# Fitting a minibinder to a Pseudomonas oxidoreductase domain

A lone phenylalanine, set among glycines where a loop turns into a helix, is the landmark of this binding site. It belongs to a pyridine nucleotide-disulfide oxidoreductase domain protein from the Pseudomonas syringae group, and the sequence used here may be just one domain of that protein.

Target sequence: MALRGALIHGSRLVIIGAGFIGLEVAATARALGCQVMLLEAGPRLAGRVLPEEVSRALLDLHRQHGVDVQLNVVL

Starting minibinder, 71 residues long: GIRFSEDVPEKLRERIEKAAEEDDPEFEAVAANAFERFGLDPNDENPLVIIDYYDGGKEKLYLATAARLLQ

This is the structural model for those sequences.
Amino acid sequence: MALRGALIHGSRLVIIGAGFIGLEVAATARALGCQVMLLEAGPRLAGRVLPEEVSRALLDLHRQHGVDVQLNVVL
Amino acid sequence: GIRFSEDVPEKLRERIEKAAEEDDPEFEAVAANAFERFGLDPNDENPLVIIDYYDGGKEKLYLATAARLLQ
């Protein structure tokens, strides 16, 4: 496999997109002590599937746990 | 391959490993933009870049490294 990377204690992780799976990865990585940056193109987490109040609760939770969440980031 | 801590849930590990089997130049271009914009080194083994996207209403993952690491 040509792809290399690590999801281990102390590693760095960038997640592009804030769907349910991306949020699960972010939470797991923070529990491991990884540096986590989460980039979302839209104005809120999981906005395709969740009501606004739930998205806000998730945002607060992930930021509280140390995820660097950046919204409205278009790459 | 990808190195995982023993504490990573098995189901999540399997998803990430499956995502690593794909190779998509468009996603690698997005990752390269992120590497440049946020000062990441695509040759560094430690930064893992994951793209969480929707395809046909299904949520999927792509593991990106940088365009220079693609075959």

Every complex below was modeled and every binding outcome predicted, with nothing measured. Each variant was built on, and compared with, the best design up to that point, called the baseline.

## 1. Lys11 to His

Lys11, in the binder's first helix, had no lasting contact with the target. The predicted effect of histidine was positive, and the swap entered the baseline.

His11 lay against target Glu24 and hydrogen-bonded to it, while binder Pro47 picked up a contact with target Arg12. The compact ring probably held a hydrogen-bond donor near the carboxylate more steadily than the flexible lysine could.

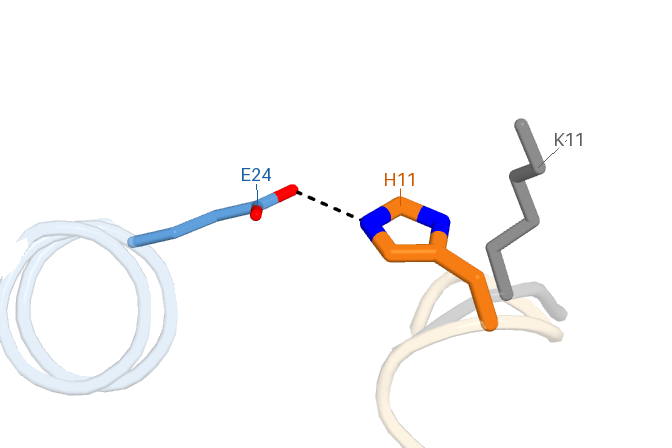
Lys11 to His beside target Glu24, with the old side chain in gray, the new one in orange and the target residue in blue. Here and below, any dashes link polar atoms that lie close in one sampled model; the text counts only contacts that most of the models share.

## 2. Glu59 to Trp

Glu59, on the binder's third strand, rested against target Gly19, Phe20 and Ile21 and hydrogen-bonded to the backbone of Phe20 and Ile21. With tryptophan, the design was far less likely to bind, by the model, so Glu59 stayed.

The indole touched target Gly19, Phe20 and Val49 but did not reproduce those hydrogen bonds. The start of a helix exposes backbone NH groups and carries a partial positive charge, which probably suits a carboxylate much better than an aromatic ring.

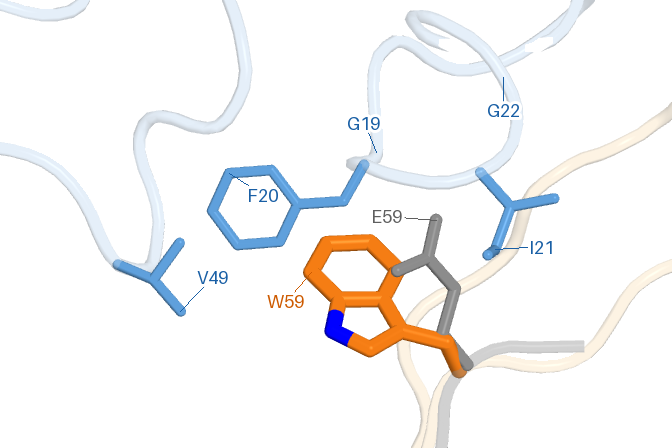
Glu59 to Trp, shown with target Gly19, Phe20, Ile21, Gly22 and Val49.

## 3. Leu12 to Ser

From the binder's first helix, Leu12 nestled against Glu24, Val25 and Thr28 on the target helix. Serine was computed to be strongly unfavorable and was not kept.

Ser12 hydrogen-bonded to target Glu24, but the leucine's packing disappeared, and binder His11 lost its own hold on Glu24. A small polar group apparently could not replace the nonpolar bulk between the helices.

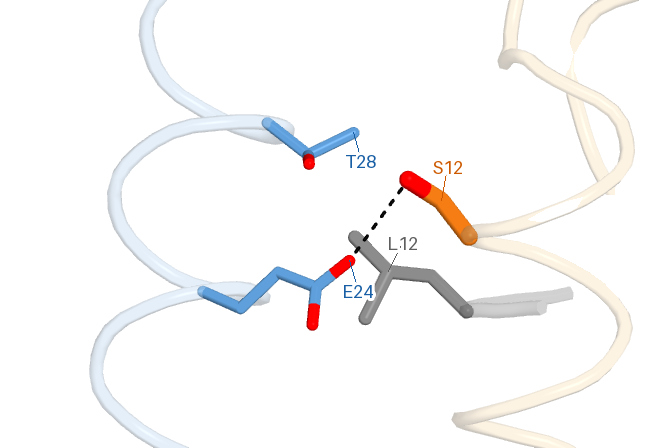
Leu12 to Ser near target Glu24 and Thr28, with the old binder overlaid on the new pose.

## 4. Tyr54 to Glu

Tyr54, on the binder's second strand, lay against target Arg48. Replacing it with glutamate had a large negative predicted effect, and the baseline stood.

No salt bridge formed, and Glu54 found no stable partner at all. The binder shifted, losing contacts with target Val73 and Leu75. The broad aromatic face may have supported the arginine in a way that an opposite charge alone could not.

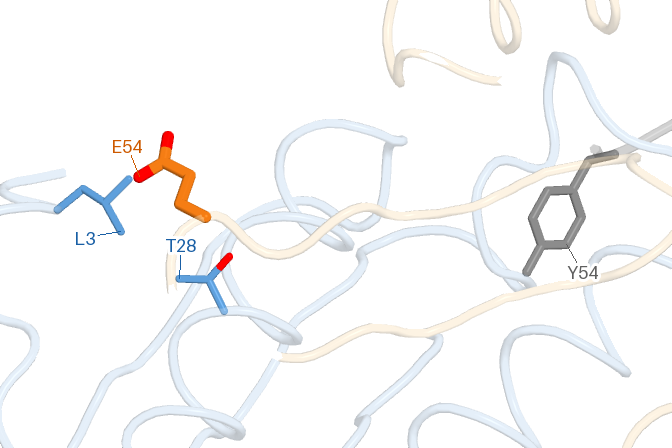
Tyr54 to Glu, with target Leu3 and Thr28 drawn and the old binder superimposed on the new pose.

## 5. Asp52 to Pro

Asp52, also on the second strand, paired its backbone with target Ile16. It tucked against target Gly17, Gly19 and Gly22, hydrogen-bonding to the backbone of Gly19 and Gly22. By the model, proline made binding much less likely, and the swap was dropped.

Pro52 only made packing contacts, with target Ile15 and Ile21, and binder Glu59 let go of target Gly19 and Phe20. Proline has neither a backbone NH nor a carboxylate, so it probably spoiled both the strand pairing and the grip on the glycine-rich loop.

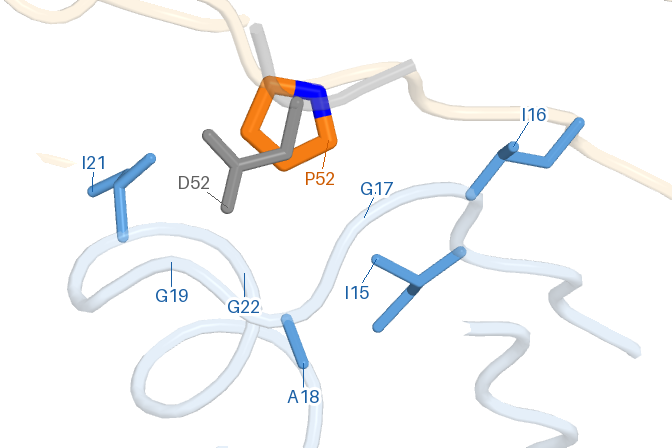
Asp52 to Pro beside target Ile15 through Gly19, Ile21 and Gly22.

## 6. Glu45 to Ser

Glu45 sat in the loop before the binder's second strand, without a consistent target partner. The swap was computed to be neutral, leaving the baseline as it was.

Ser45 did not engage the target either. With neither side chain in use at the interface, there was presumably little to gain or lose.

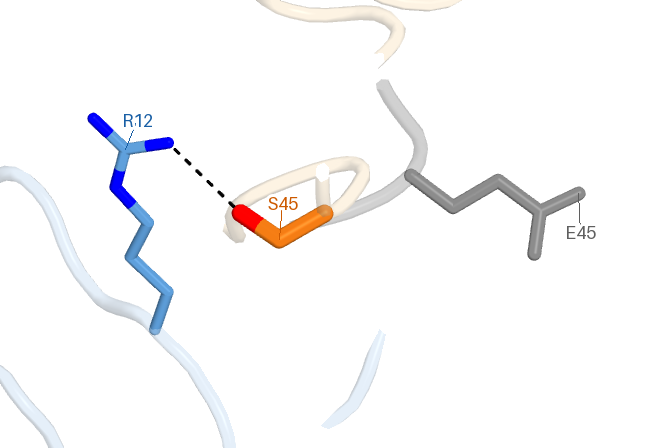
Glu45 to Ser and target Arg12, with the old binder overlaid on the new pose.

## 7. Pro47 to Asp

Pro47, at the start of the binder's second strand, leaned on target Arg12. The aspartate variant was more likely to bind, by the model, and became the baseline, with His11 retained.

Asp47 kept the packing and added a salt bridge to Arg12, the likeliest source of the gain. Other contacts rearranged too: binder Gly1 gained a backbone hydrogen bond with target Gly5, while binder Val30 left target Ile16.

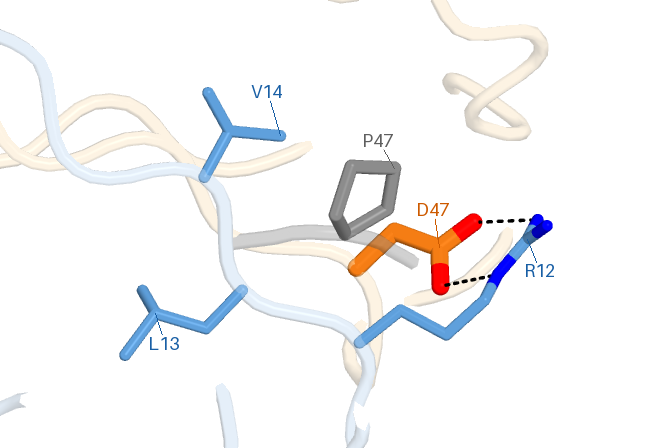
Pro47 to Asp next to target Arg12, Leu13 and Val14.

## 8. Ile2 to Val

Ile2, on the binder's first strand, touched target Leu3 and Gly5. Valine left the prediction essentially unchanged and was not adopted.

Val2 merely grazed target Gly5 and Leu7, while binder Gly1 and Ala20 moved their contacts to target Arg4. This end of the target seemed able to settle in more than one way, offsetting what the shorter side chain gave up.

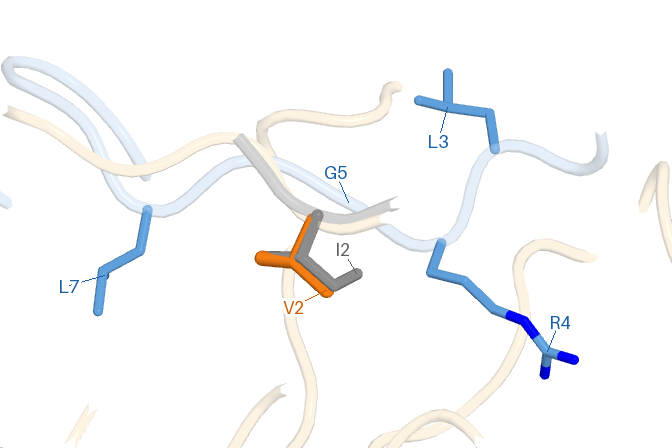
Ile2 to Val with target Leu3, Arg4, Gly5 and Leu7.

## 9. Ile16 to Thr

The binder's own Ile16, in its first helix, only brushed target Leu7. Threonine was computed to be unfavorable, so isoleucine remained.

Thr16 touched target Leu3 in a shifted complex, where binder Gly1 had lost its backbone bonds to target Leu3 and Gly5. The original light contact hardly explains this. Ile16 may have helped hold the binder's hydrophobic core together, a job less suited to a polar residue.

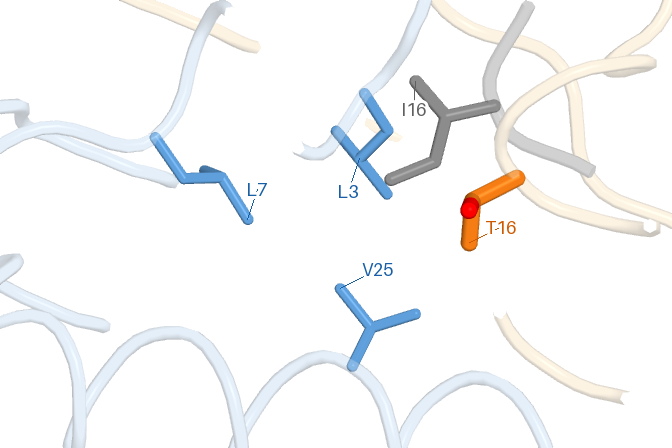
Binder Ile16 to Thr, shown with target Leu3, Leu7 and Val25.

## 10. Glu14 to Arg, Ile50 to Leu, Asp55 to Glu and Tyr62 to Phe

Ile50, on the binder's second strand, touched target Leu13 and paired its backbone with target Val14 and Ile16. Glu14 in the first helix, Asp55 on the second strand and Tyr62 on the third had no regular target contacts. Together the swaps had a positive predicted effect, and all four were carried forward.

Leu50 preserved the pairing, but its side chain now met target Ile15 and Val25. The other three stayed clear of the target. A better fit between the target's strand and helix is plausible, although no variant isolated Leu50, so the credit belongs to the set.

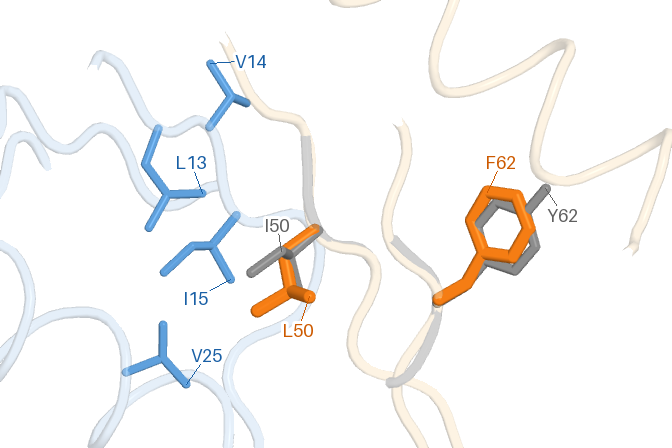
Ile50 to Leu and Tyr62 to Phe, with target Leu13, Val14, Ile15 and Val25.

## 11. Glu45 to Pro

In the new baseline, binder loop residue Glu45 made a backbone hydrogen bond with target Ala6. The proline variant was about as likely to bind, by the model, and was set aside.

Pro45 kept that bond, presumably through its carbonyl oxygen, since proline has no NH to donate. Binder Thr65 lost its hydrogen bond to target Arg4 at no evident cost.

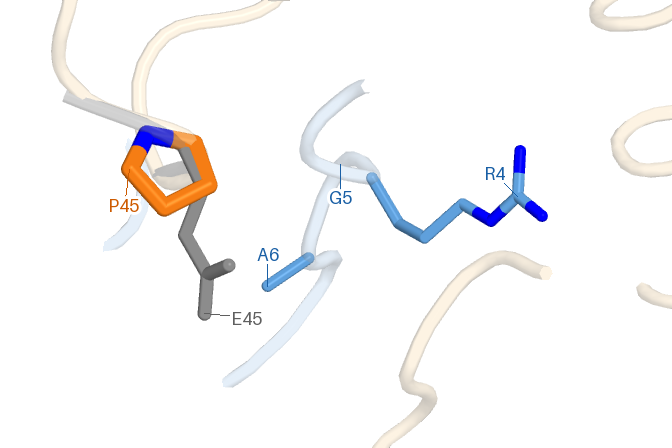
Glu45 to Pro beside target Arg4, Gly5 and Ala6.

## 12. Asp7 to Ile, Arg15 to Phe, Leu50 to Val and Glu59 to Lys

Binder loop residue Asp7 skimmed target Leu32, and Arg15 in the first helix rested on target Ile21. Leu50 packed against target Ile15 and Val25, while Glu59 held target Gly19 through Ile21. The combination was computed to be highly unfavorable and was discarded.

Phe15 still touched Ile21, and Val50 kept its strand pairing while packing on target Leu13. Ile7 and Lys59 had no stable partners, and the binder shifted. Putting a positive charge at the start of the target helix is a likely culprit, though the effects cannot be separated.

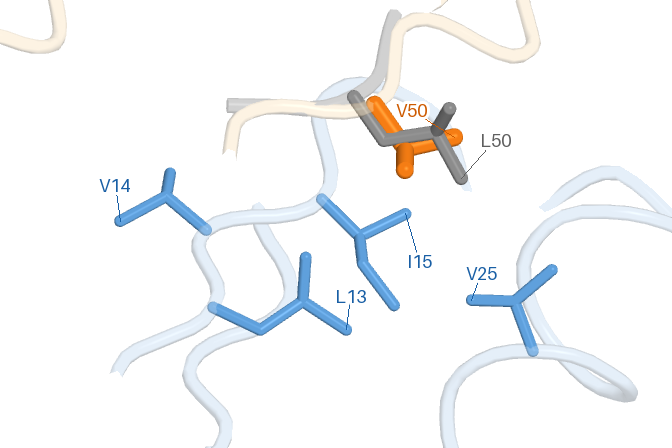
Leu50 to Val with target Leu13, Val14, Ile15 and Val25.

## 13. Val49 to Ser

Binder Val49, on the second strand, sat against target Ile16. The predicted effect was strongly negative, and valine was retained.

The variant could not be placed reliably on the target, so there were no new contacts to interpret. Serine is less hydrophobic than valine and less inclined to form a strand, so it may have weakened both the packing and the strand itself.

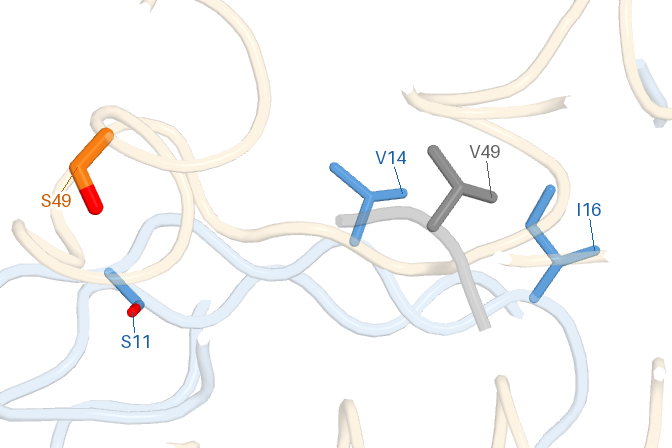
Binder Val49 to Ser near target Ser11, Val14 and Ile16, with the variant overlaid on the earlier design's pose.

## 14. Gly1 to His, Ile2 to Trp, Phe4 to Leu and Glu59 to Met

On the binder's first strand, Gly1 paired with the backbone of target Leu3, Ile2 touched target Gly5, and Phe4 lay on target Leu7. Glu59 capped the target helix at Phe20 and Ile21. Binding became far less likely, by the model, and none of the swaps was kept.

His1, Trp2 and Leu4 all lacked steady contacts, and the neighboring backbone bonds to target Leu7 vanished. Met59 touched Ile21 without hydrogen bonding. Two separate patches suffered, and either or both could account for the drop.

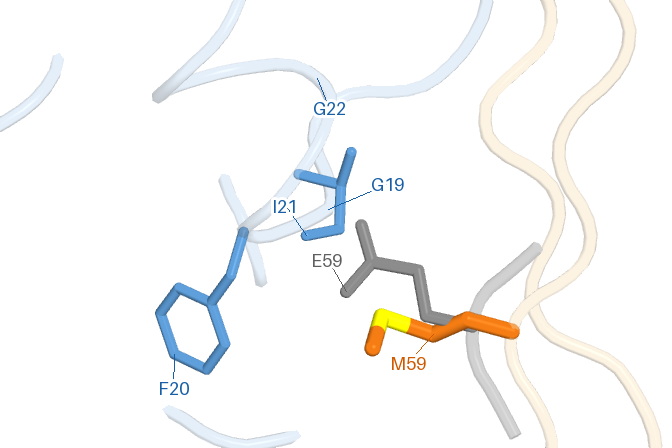
Glu59 to Met beside target Gly19, Phe20, Ile21 and Gly22.

## 15. Arg37 to Gln

Arg37, in the binder's second helix, rested on Leu75 at the end of the target chain. Glutamine had no appreciable predicted effect, so the baseline held.

Gln37 made only glancing contact with Leu75, and binder Ala67 gained a contact with target Arg4. The Leu75 contact probably contributed little, lying at the rim of the interface.

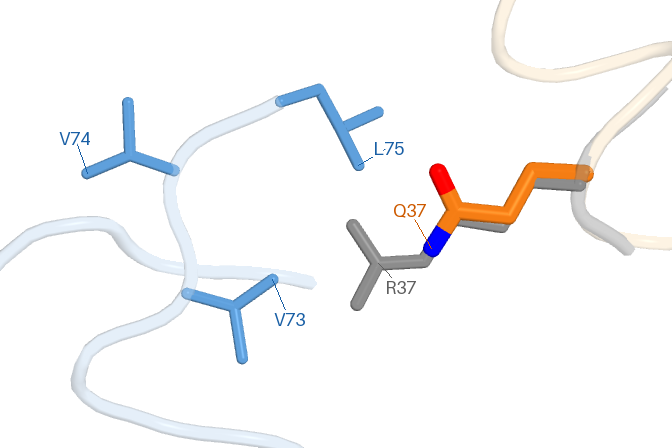
Arg37 to Gln near target Val73, Val74 and Leu75.

## 16. Arg37 to Lys

The same binder arginine, still lying against target Leu75, was next replaced with lysine. This was computed to be neither favorable nor unfavorable, and Arg37 stayed.

Lys37 maintained the Leu75 contact, likely through its methylene chain. Since arginine, lysine and glutamine fared alike, positive charge seemed unnecessary here.

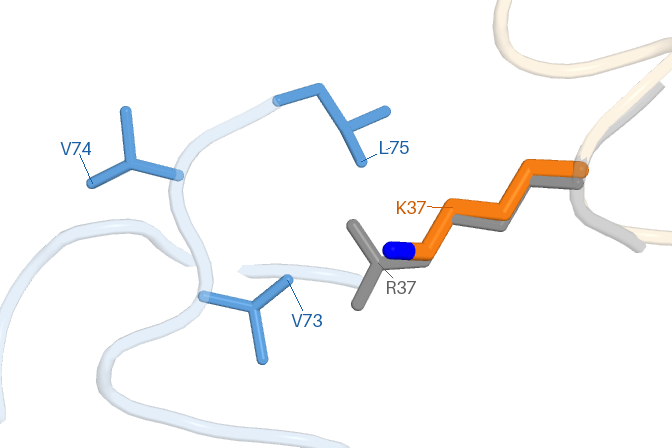
Arg37 to Lys with target Val73, Val74 and Leu75.

## 17. Ser5 to Ala

Ser5, just past the binder's first strand, shared a backbone hydrogen bond with target Leu7 and touched target Leu32. By the model, alanine made binding about equally likely, and the baseline did not change.

Ala5 preserved both interactions, suggesting that the serine hydroxyl was dispensable.

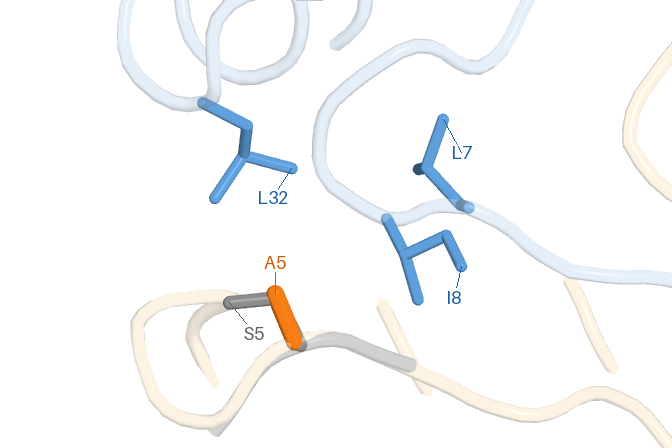
Ser5 to Ala among target Leu7, Ile8 and Leu32.

## 18. Glu45 to Gln, Asp47 to Tyr, Glu59 to Trp and Leu61 to Met

Binder Glu45 bonded to the backbone of target Ala6, and Asp47 formed the salt bridge with target Arg12. On the third strand, Glu59 capped the target helix and Leu61 touched target Ile21. The predicted effect was large and negative, and the set was rejected.

Gln45 scarcely reached target Arg4, and Tyr47 lay on target Arg12 and Val14 without a salt bridge. Trp59 touched target Gly19 and Val49, while Met61 stayed on Ile21. Trp59 alone had been very unfavorable in variant 2 and may suffice as an explanation, though losing the salt bridge could have added to it.

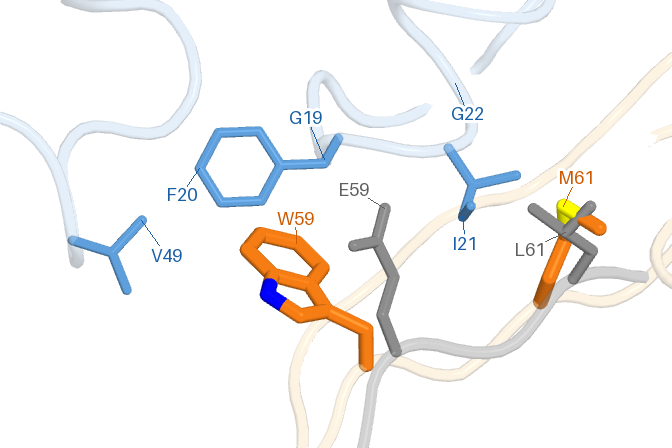
Glu59 to Trp and Leu61 to Met, with target Gly19 through Gly22 and Val49.

## The best design and what the predictions favor

Variant 10 was the best overall, and far more likely to bind than the starting design, by the model. It carried Lys11 to His, Glu14 to Arg, Pro47 to Asp, Ile50 to Leu, Asp55 to Glu and Tyr62 to Phe.

Final sequence: GIRFSEDVPEHLRRRIEKAAEEDDPEFEAVAANAFERFGLDPNDENDLVLIDYYEGGKEKLFLATAARLLQ

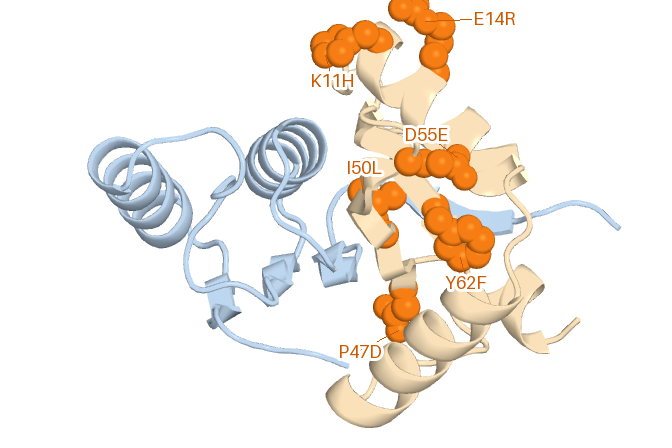
The whole final complex, with the target in pale blue, the binder in pale orange and the side chains that differ from the start as orange spheres.

The predictions favor a binder whose second strand pairs with the target from Arg12 to Ile16, while its first strand runs along target Leu3 to Leu7. The central pairing is best backed by nonpolar side chains, with binder Val49 on target Ile16 and an aliphatic residue at position 50, where leucine was part of a favorable set.

They also favor acidic side chains facing suitable donors: binder Asp52 and Glu59 at the exposed backbone around target Phe20, and Asp47 at target Arg12. Along the target helix, the preferred arrangement has hydrophobic bulk at binder position 12 and His11 hydrogen-bonding to target Glu24. Binder Tyr54 suits target Arg48 far better than glutamate does.

Binder positions 2, 5, 37 and 45 tolerated the single swaps tried, without a predicted gain. The changes to avoid, by the model, are small polar residues at binder positions 12, 16 and 49, proline at 52, glutamate at 54, and giving up the carboxylate at 59.